A site that mixes aromatic rings, charged side chains and exposed backbone poses a chemical problem: a binder must cover the greasy parts while repaying any polar group it takes away from water. Here the site belongs to a general stress protein with an FMN-binding split barrel domain, from Opisthokonta, and the binder is an 87-residue helical miniprotein. All structures are computed, and every binding outcome is a prediction drawn from them, not a measurement.

Target: MSSTIPTAKGDQPTDPYKAKSLEDPPLAQKVEDLVDFISEAKFGMLTTKVSGSDYLTSRCMALAGKEHGGIDLLFHINLLSSKTLDLTTHPREVNMSFLDQVSGSWASISGTASIVADRATVEKYYSATLPAWLGDLGDGVHDGSPSDPRIGLIRLEAKLATAPDT

Starting binder: GGNSMSYEELRKKMEEFVIKQMKEYGIDDPAIKEQLGSLKDLHMSNIMSQNAGADPESPEVQQDAREHLEDYKQVVVQILEDAKEAQ

Backbone model:
């Protein structure tokens, strides 16, 4: 059974930004439970719309960080990736889903994506894992260090979340 | 081909990366090896189906191959980092 984070009468999908900022303890708890689940899952499937196409595509991504109490999700991206064009062209056609295969618990988050290339923010969320997967291009610039201009973030501002009732 | 990466070369690069990273993390867990192998097979299946009928040496397929390799490497490192922290 699927559920949404409710905000009013009926089972309407809810805006987690509004839910987190409201003084509504039962809804705020559901948002906190969602954030805890996502933080524990760590890996999910990011679905984006292919630029110039009606098709969607997905890939596994790891959570790089969280903002605003976990409502904004951050993922590392190579800014030269085709995902950058897809997300800037179709910023509201984005979903991130998480599955815990052992428990069968899951979450599905749709929202608005933006690309973060601001160096201060990139450096704040820098990970020592980046050089290993980006590689060093040997030009003194693209070496996977914090100043590497390939490094960016995807910021997903959650607008709609569904998860099973616990 | 020459400067282009065949699907066989892509698969080998993924396999070589896993071997290298598992050694660097000091992880020899068979379950993790199986997980990373299954993920590799999924990436290979996706790129081959997404580009079915296309010239493998075309710029579009080559870019897709490089992005699949990069995406795979990212997840490999994150899985191994998580496994190391759990120990």
């Amino acid at each position: 059974m699927s559920s949404t984070i409710p905000t009013a009468k009926g089972d309407q999908p809810t805006d987690p930004y509004k839910a987190k900022s409201l003084e509504d303890p039962p809804l705020a708890q559901k948002v906190e439970d969602l954030v805890d689940f996502i933080s524990e899952a760590k890996f999910g499937m990011l679905t984006t719309k292919v630029s110039g196409s009606d098709y969607l595509t997905s890939r596994c991504m790891a959570l790089a960080g969280k903002e605003h109490g976990g409502i904004d999700l951050l993922f590392h991206i190579n800014l030269l990736s085709s995902k950058t064009l897809d997300l800037t062209t179709h910023p509201r056609e984005v979903n991130m889903s998480f599955l815990d295969q052992v428990s069968g618990s899951w979450a599905s988050i749709s929202g608005t994506a933006s690309i973060v290339a601001d160096r201060a923010t990139v450096e704040k969320y820098y990970s020592a894992t980046l050089p290993a997967w980006l590689g060093d291009l040997g030009d003194g610039v693209h070496d996977g260090s914090p100043s590497d201009p390939r490094i960016g973030l995807i910021r997903l501002e959650a607008k709609l979340a569904t998860a099973p009732d616990t | 081909g020459g400067n282009s990466m065949s699907y066989e070369e892509l698969r080998k690069k993924m396999e070589e990366f896993v071997i290298k990273q598992m050694k660097e993390y000091g992880i020899d867990d068979p379950a993790i090896k199986e997980q990373l192998g299954s993920l590799k097979d999924l990436h290979m299946s996706n790129i081959m189906s997404q580009n079915a009928g296309a010239d493998p040496e075309s710029p579009e397929v080559q870019q897709d191959a490089r992005e699949h390799l990069e995406d795979y490497k990212q997840v490999v490192v994150q899985i191994l980092e998580d496994a190391k922290e759990a120990q």

The binder rests mainly on its third helix, which crosses strands and helices of the target. Each mutant is made from, and compared with, the best design so far.

Changing Glu67 to Leu and Glu81 to Leu, both in that helix, is predicted to weaken binding. Glu67 hydrogen bonds to the side chain and backbone of the target's Ser82, whereas leucine only grazes Ser81 and Ser82. Leu81 still rests against the target's Thr129. The lost hydrogen bonds are the likelier cause, though the changes are not tested separately.

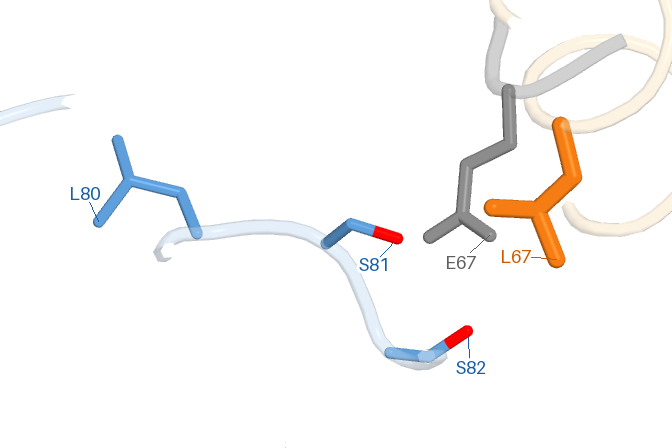
Glu67 to Leu near the target's Leu80, Ser81 and Ser82, with the old side chain gray, the new one orange and target residues blue. The close-ups each come from a single predicted structure, whose polar contacts are dashed; the text follows the consensus of the predictions, so the two can differ.

The computed effect of Glu70 to Phe on affinity is strongly detrimental. This third-helix glutamate hydrogen bonds to the target's Asn78 and lies against Trp133. A phenyl ring cannot replace that bond, which may matter, but the mutant has no reliable docked structure to inspect.

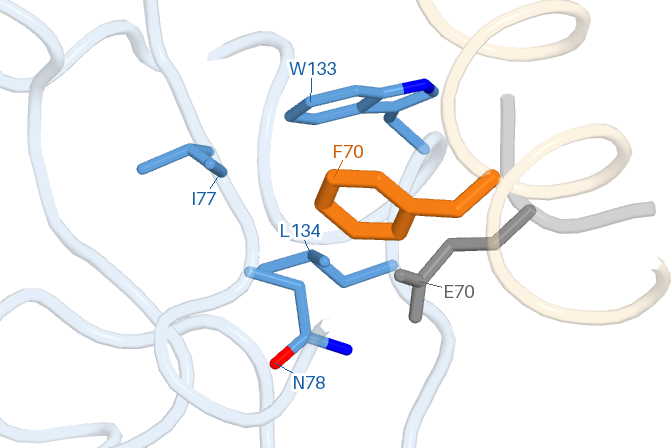
Glu70 to Phe beside the target's Asn78, Trp133 and Leu134.

The Gln74 to Trp mutant loses a great deal of predicted affinity. One turn along from Glu70, the glutamine hydrogen bonds to the backbone of the target's His76 and leans on Trp133. Tryptophan touches the target's His76, Thr129, Leu130 and Trp133, but the bond disappears, the binder shifts, and its Phe17 leaves the target's Ala132. The ring seems too bulky for the original fit.

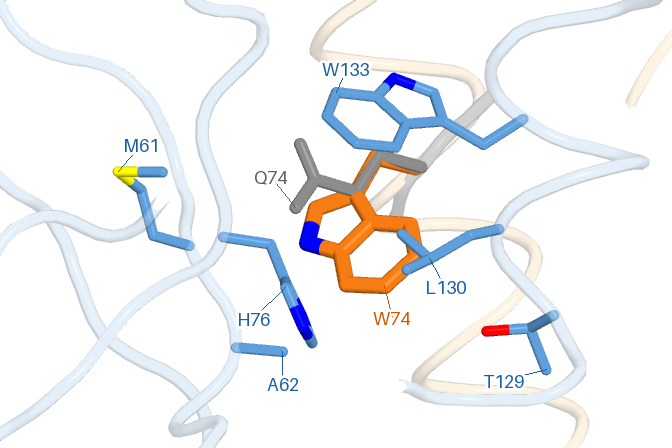
Gln74 to Trp among the target's His76, Thr129, Leu130 and Trp133.

Modelled binding with Asp71 to Tyr and Gln78 to Phe worsens. Tyr71 trades a salt bridge with the target's Lys83 for contact with Arg59. Phe78 keeps the target's Phe43 and Ala62 covered and reaches Lys42, but cannot hydrogen bond to Thr129 as glutamine does. The binder's Gln74 also loses its backbone partner, while its Asn46 finds one in the target's Ser58. The gains apparently fail to repay the polar losses.

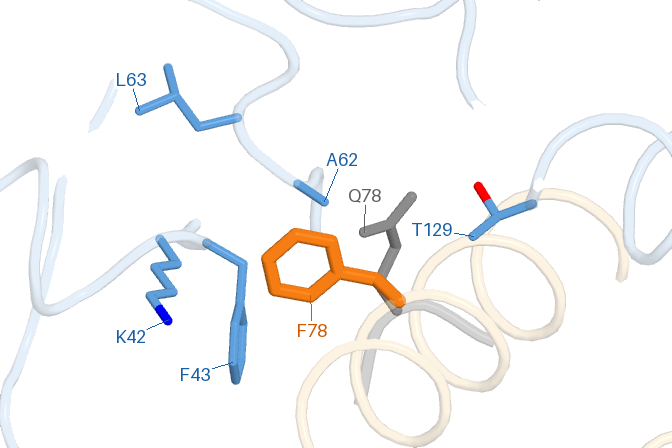
Gln78 to Phe near the target's Lys42, Phe43, Ala62 and Thr129.

The predicted outcome for Glu70 to Arg with Gln74 to Phe is a large loss. No dependable binding arrangement emerges. Both side chains that hydrogen bond beside the target's Trp133 are replaced and one charge is reversed, so either change could be responsible.

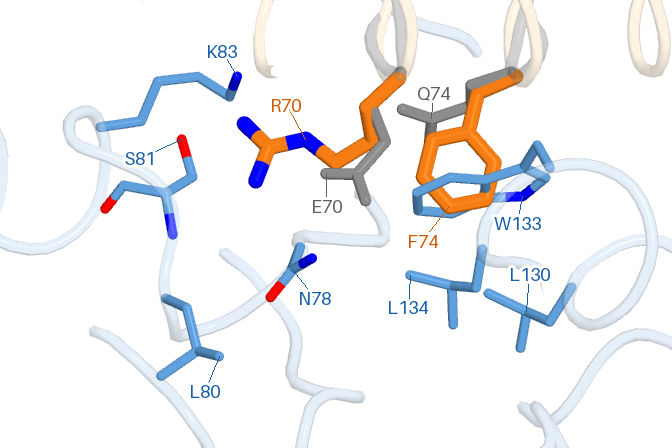
Glu70 to Arg and Gln74 to Phe, laid onto the earlier design's pose, near the target's Asn78 and Trp133.

The sequence containing Gln74 to Thr is expected to bind more loosely. Threonine still meets the target's Trp133 but, although polar, is probably too short to reach the His76 backbone. New contacts from the binder's Leu42, His43 and Val75 do not compensate.

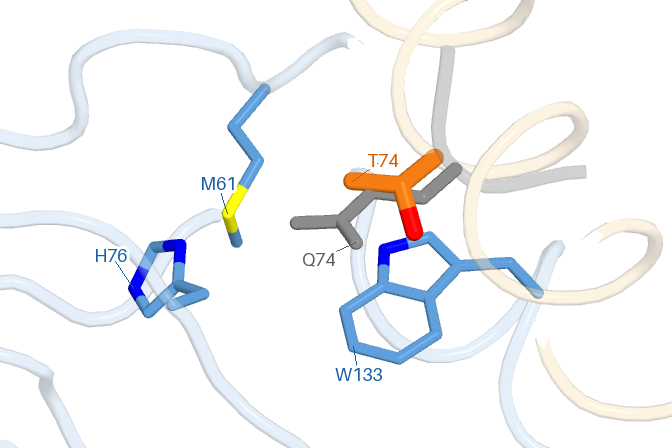
Gln74 to Thr near the target's Met61, His76 and Trp133.

Gln78 to Lys leaves predicted binding about as it is. Lysine's hydrocarbon stem covers the target's Phe43 and Ala62 much as glutamine does, suggesting that this packing matters more than the lost hydrogen bond to Thr129. The binder's Gln74 loses its backbone bond too, so that bond alone cannot decide every outcome. The change is not kept.

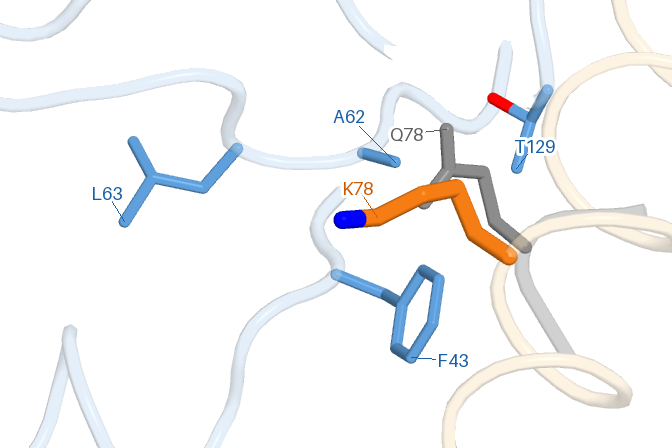
Gln78 to Lys beside the target's Phe43, Ala62 and Thr129.

For Val77 to Asn, the expected effect on affinity is detrimental. This third-helix valine sits against the target's Thr129, while asparagine merely brushes Thr129, Ala132 and Trp133. The binder's His43 gains contacts, but its Phe17 loses the target's Ala132 and its Gln74 loses the backbone bond. A polar amide seems a poor substitute for snug hydrocarbon packing.

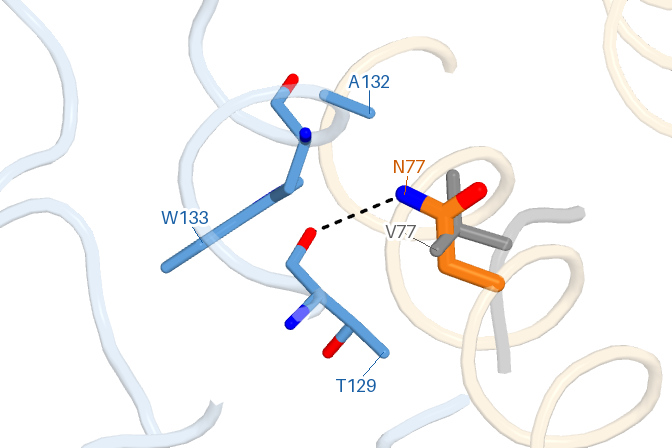
Val77 to Asn facing the target's Thr129, Ala132 and Trp133.

The Gln50 to His mutant roughly keeps its predicted affinity. In the second helix, the glutamine only skims the target's Thr57, and histidine makes no lasting contact, so there appears to be little at stake. This change is also set aside.

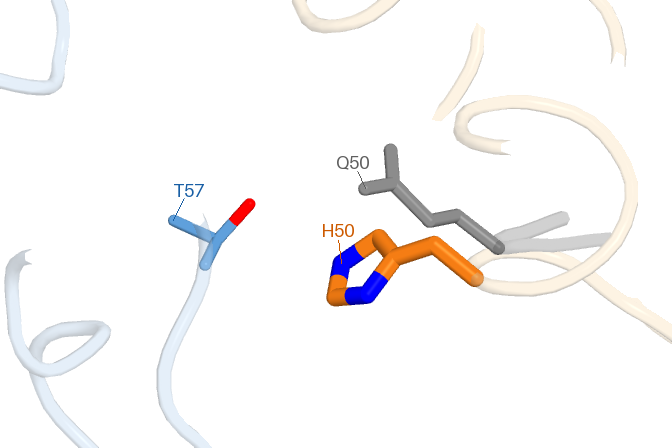
Gln50 to His near the target's Thr57.

Computed binding with Val77 to Met and Asp82 to Arg probably worsens. Methionine extends from the target's Thr129 to Ala132 and Trp133. Arginine hydrogen bonds to the backbone of the target's Ser39, but replaces a salt bridge to Lys42 with two positive charges close together. The binder's Gln78 also leaves the target's Phe43. Repulsion is a plausible cause, and methionine's own effect remains unknown.

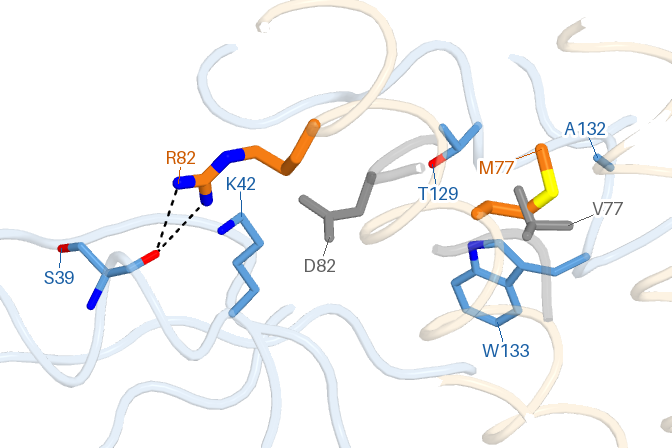
Val77 to Met and Asp82 to Arg near the target's Ser39, Lys42, Thr129 and Trp133.

The modelled outcome for Ile19 to Val is a gain. Neither side chain at this first-helix position makes steady contact with the target, so the contacts do not explain it. This mutant becomes the best design so far.

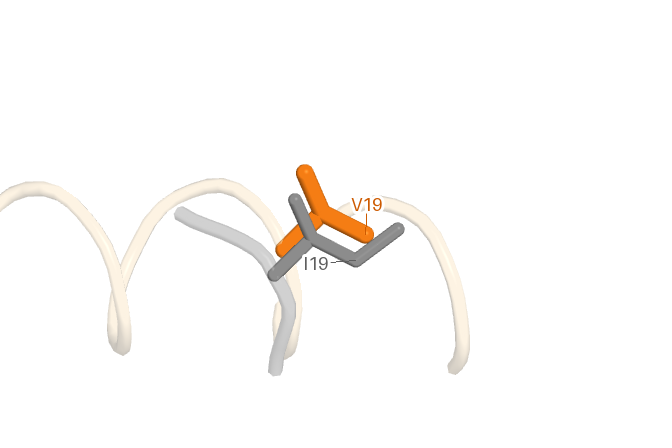
Ile19 to Val, with no target residue close enough to be drawn.

The sequence containing Gln21 to Tyr and Glu81 to Tyr is predicted to bind more tightly. In the first helix, Tyr21 settles onto the target's Ala132, which glutamine hardly reaches. In the third, Tyr81 keeps the target's Thr129 and adds Ala128, although the binder's Val77 loses touch with Trp133. Broad rings plausibly cover these small residues well while their hydroxyls can stay in water. Neither tyrosine can be credited alone, and both are carried forward with Val19.

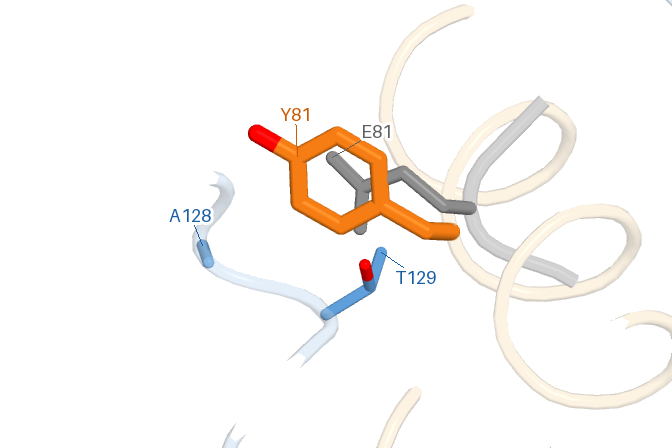
Glu81 to Tyr against the target's Ala128 and Thr129.

Changing Lys73 to Tyr and Gln74 to Leu weakens computed binding. Tyr73 lies against the target's Trp133, which the lysine now scarcely meets. Leu74 also touches that ring but cannot bond to the His76 backbone. Despite some new packing elsewhere, the binder's Glu67 loses a salt bridge to the target's Lys83, and its Glu70 pulls back from Asn78 and Trp133. Disturbing this polar cluster likely outweighs the added coverage.

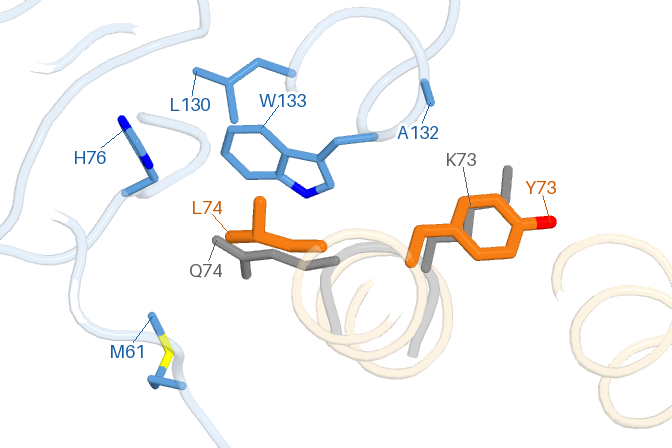
Lys73 to Tyr and Gln74 to Leu near the target's His76, Leu130 and Trp133.

The predicted effect of Asp71 to Pro with Asp82 to Tyr is severely detrimental. Salt bridges to the target's Lys83 and Lys42 both vanish, replaced by proline touching Arg59 and tyrosine touching Lys42 and Phe43, and the binder shifts. Proline lacks the backbone NH that holds a helix together, so it may also distort the main binding helix.

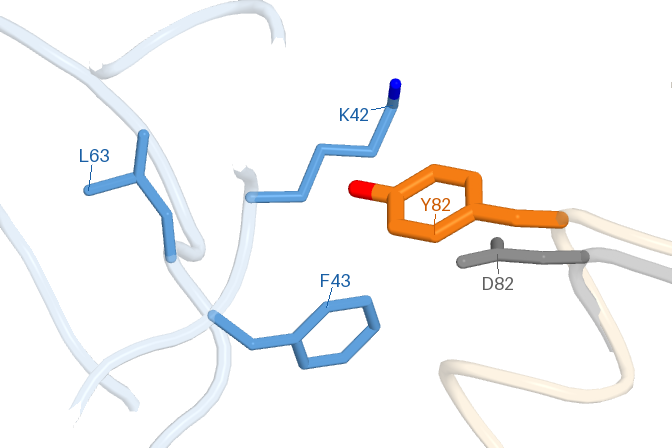
Asp82 to Tyr beside the target's Lys42, Phe43 and Leu63.

The Gln74 to Met mutant loses predicted affinity. Methionine is close to glutamine in length and contacts the target's His76 and Trp133, but makes no backbone hydrogen bond, and the binder's Glu67 again loses the target's Lys83. Reach without the amide seems insufficient.

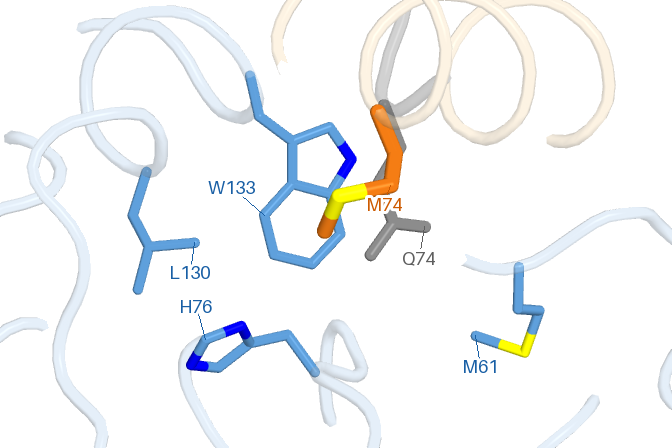
Gln74 to Met near the target's His76, Leu130 and Trp133.

The best design overall carries Ile19 to Val, Gln21 to Tyr and Glu81 to Tyr. It is predicted to bind far better than the starting binder, with a confidently modelled interface.

Final binder: GGNSMSYEELRKKMEEFVVKYMKEYGIDDPAIKEQLGSLKDLHMSNIMSQNAGADPESPEVQQDAREHLEDYKQVVVQILYDAKEAQ

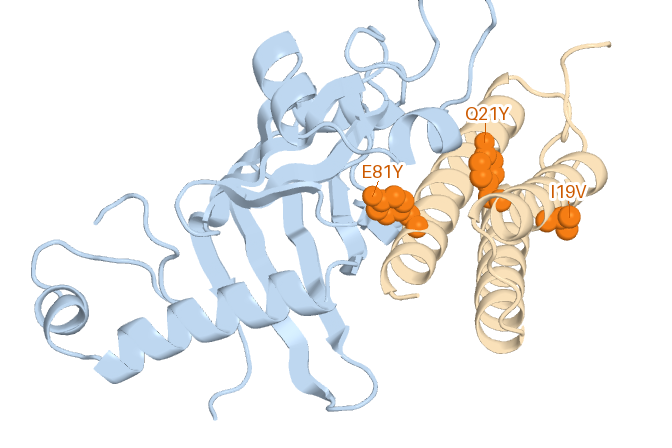
The final complex, with the target pale blue, the binder pale orange and side chains that differ from the start as orange spheres.

Against this target, the predictions favor a helix that keeps its polar partnerships. The binder's Gln74 has the strongest support, offering an amide to the target's His76 backbone while lying on Trp133. Its Glu70 serves the target's Asn78 and Trp133. Acids at binder positions 67, 71 and 82 suit the target's Ser82, Lys83 and Lys42, though these were only changed in pairs with other positions.

Packing comes from the binder's Val75 and Ile79 on the target's Phe43, a long side chain such as Gln or Lys at binder position 78, and Val77 on the target's Thr129. The favored additions are the paired tyrosines at binder positions 21 and 81, covering the target's Ala128, Thr129 and Ala132, along with the unexplained Val19. The predictions argue against rings at binder position 70, replacing Gln74 or putting Asn at 77, and more tentatively against a positive charge at 82 or a proline within the binding helix.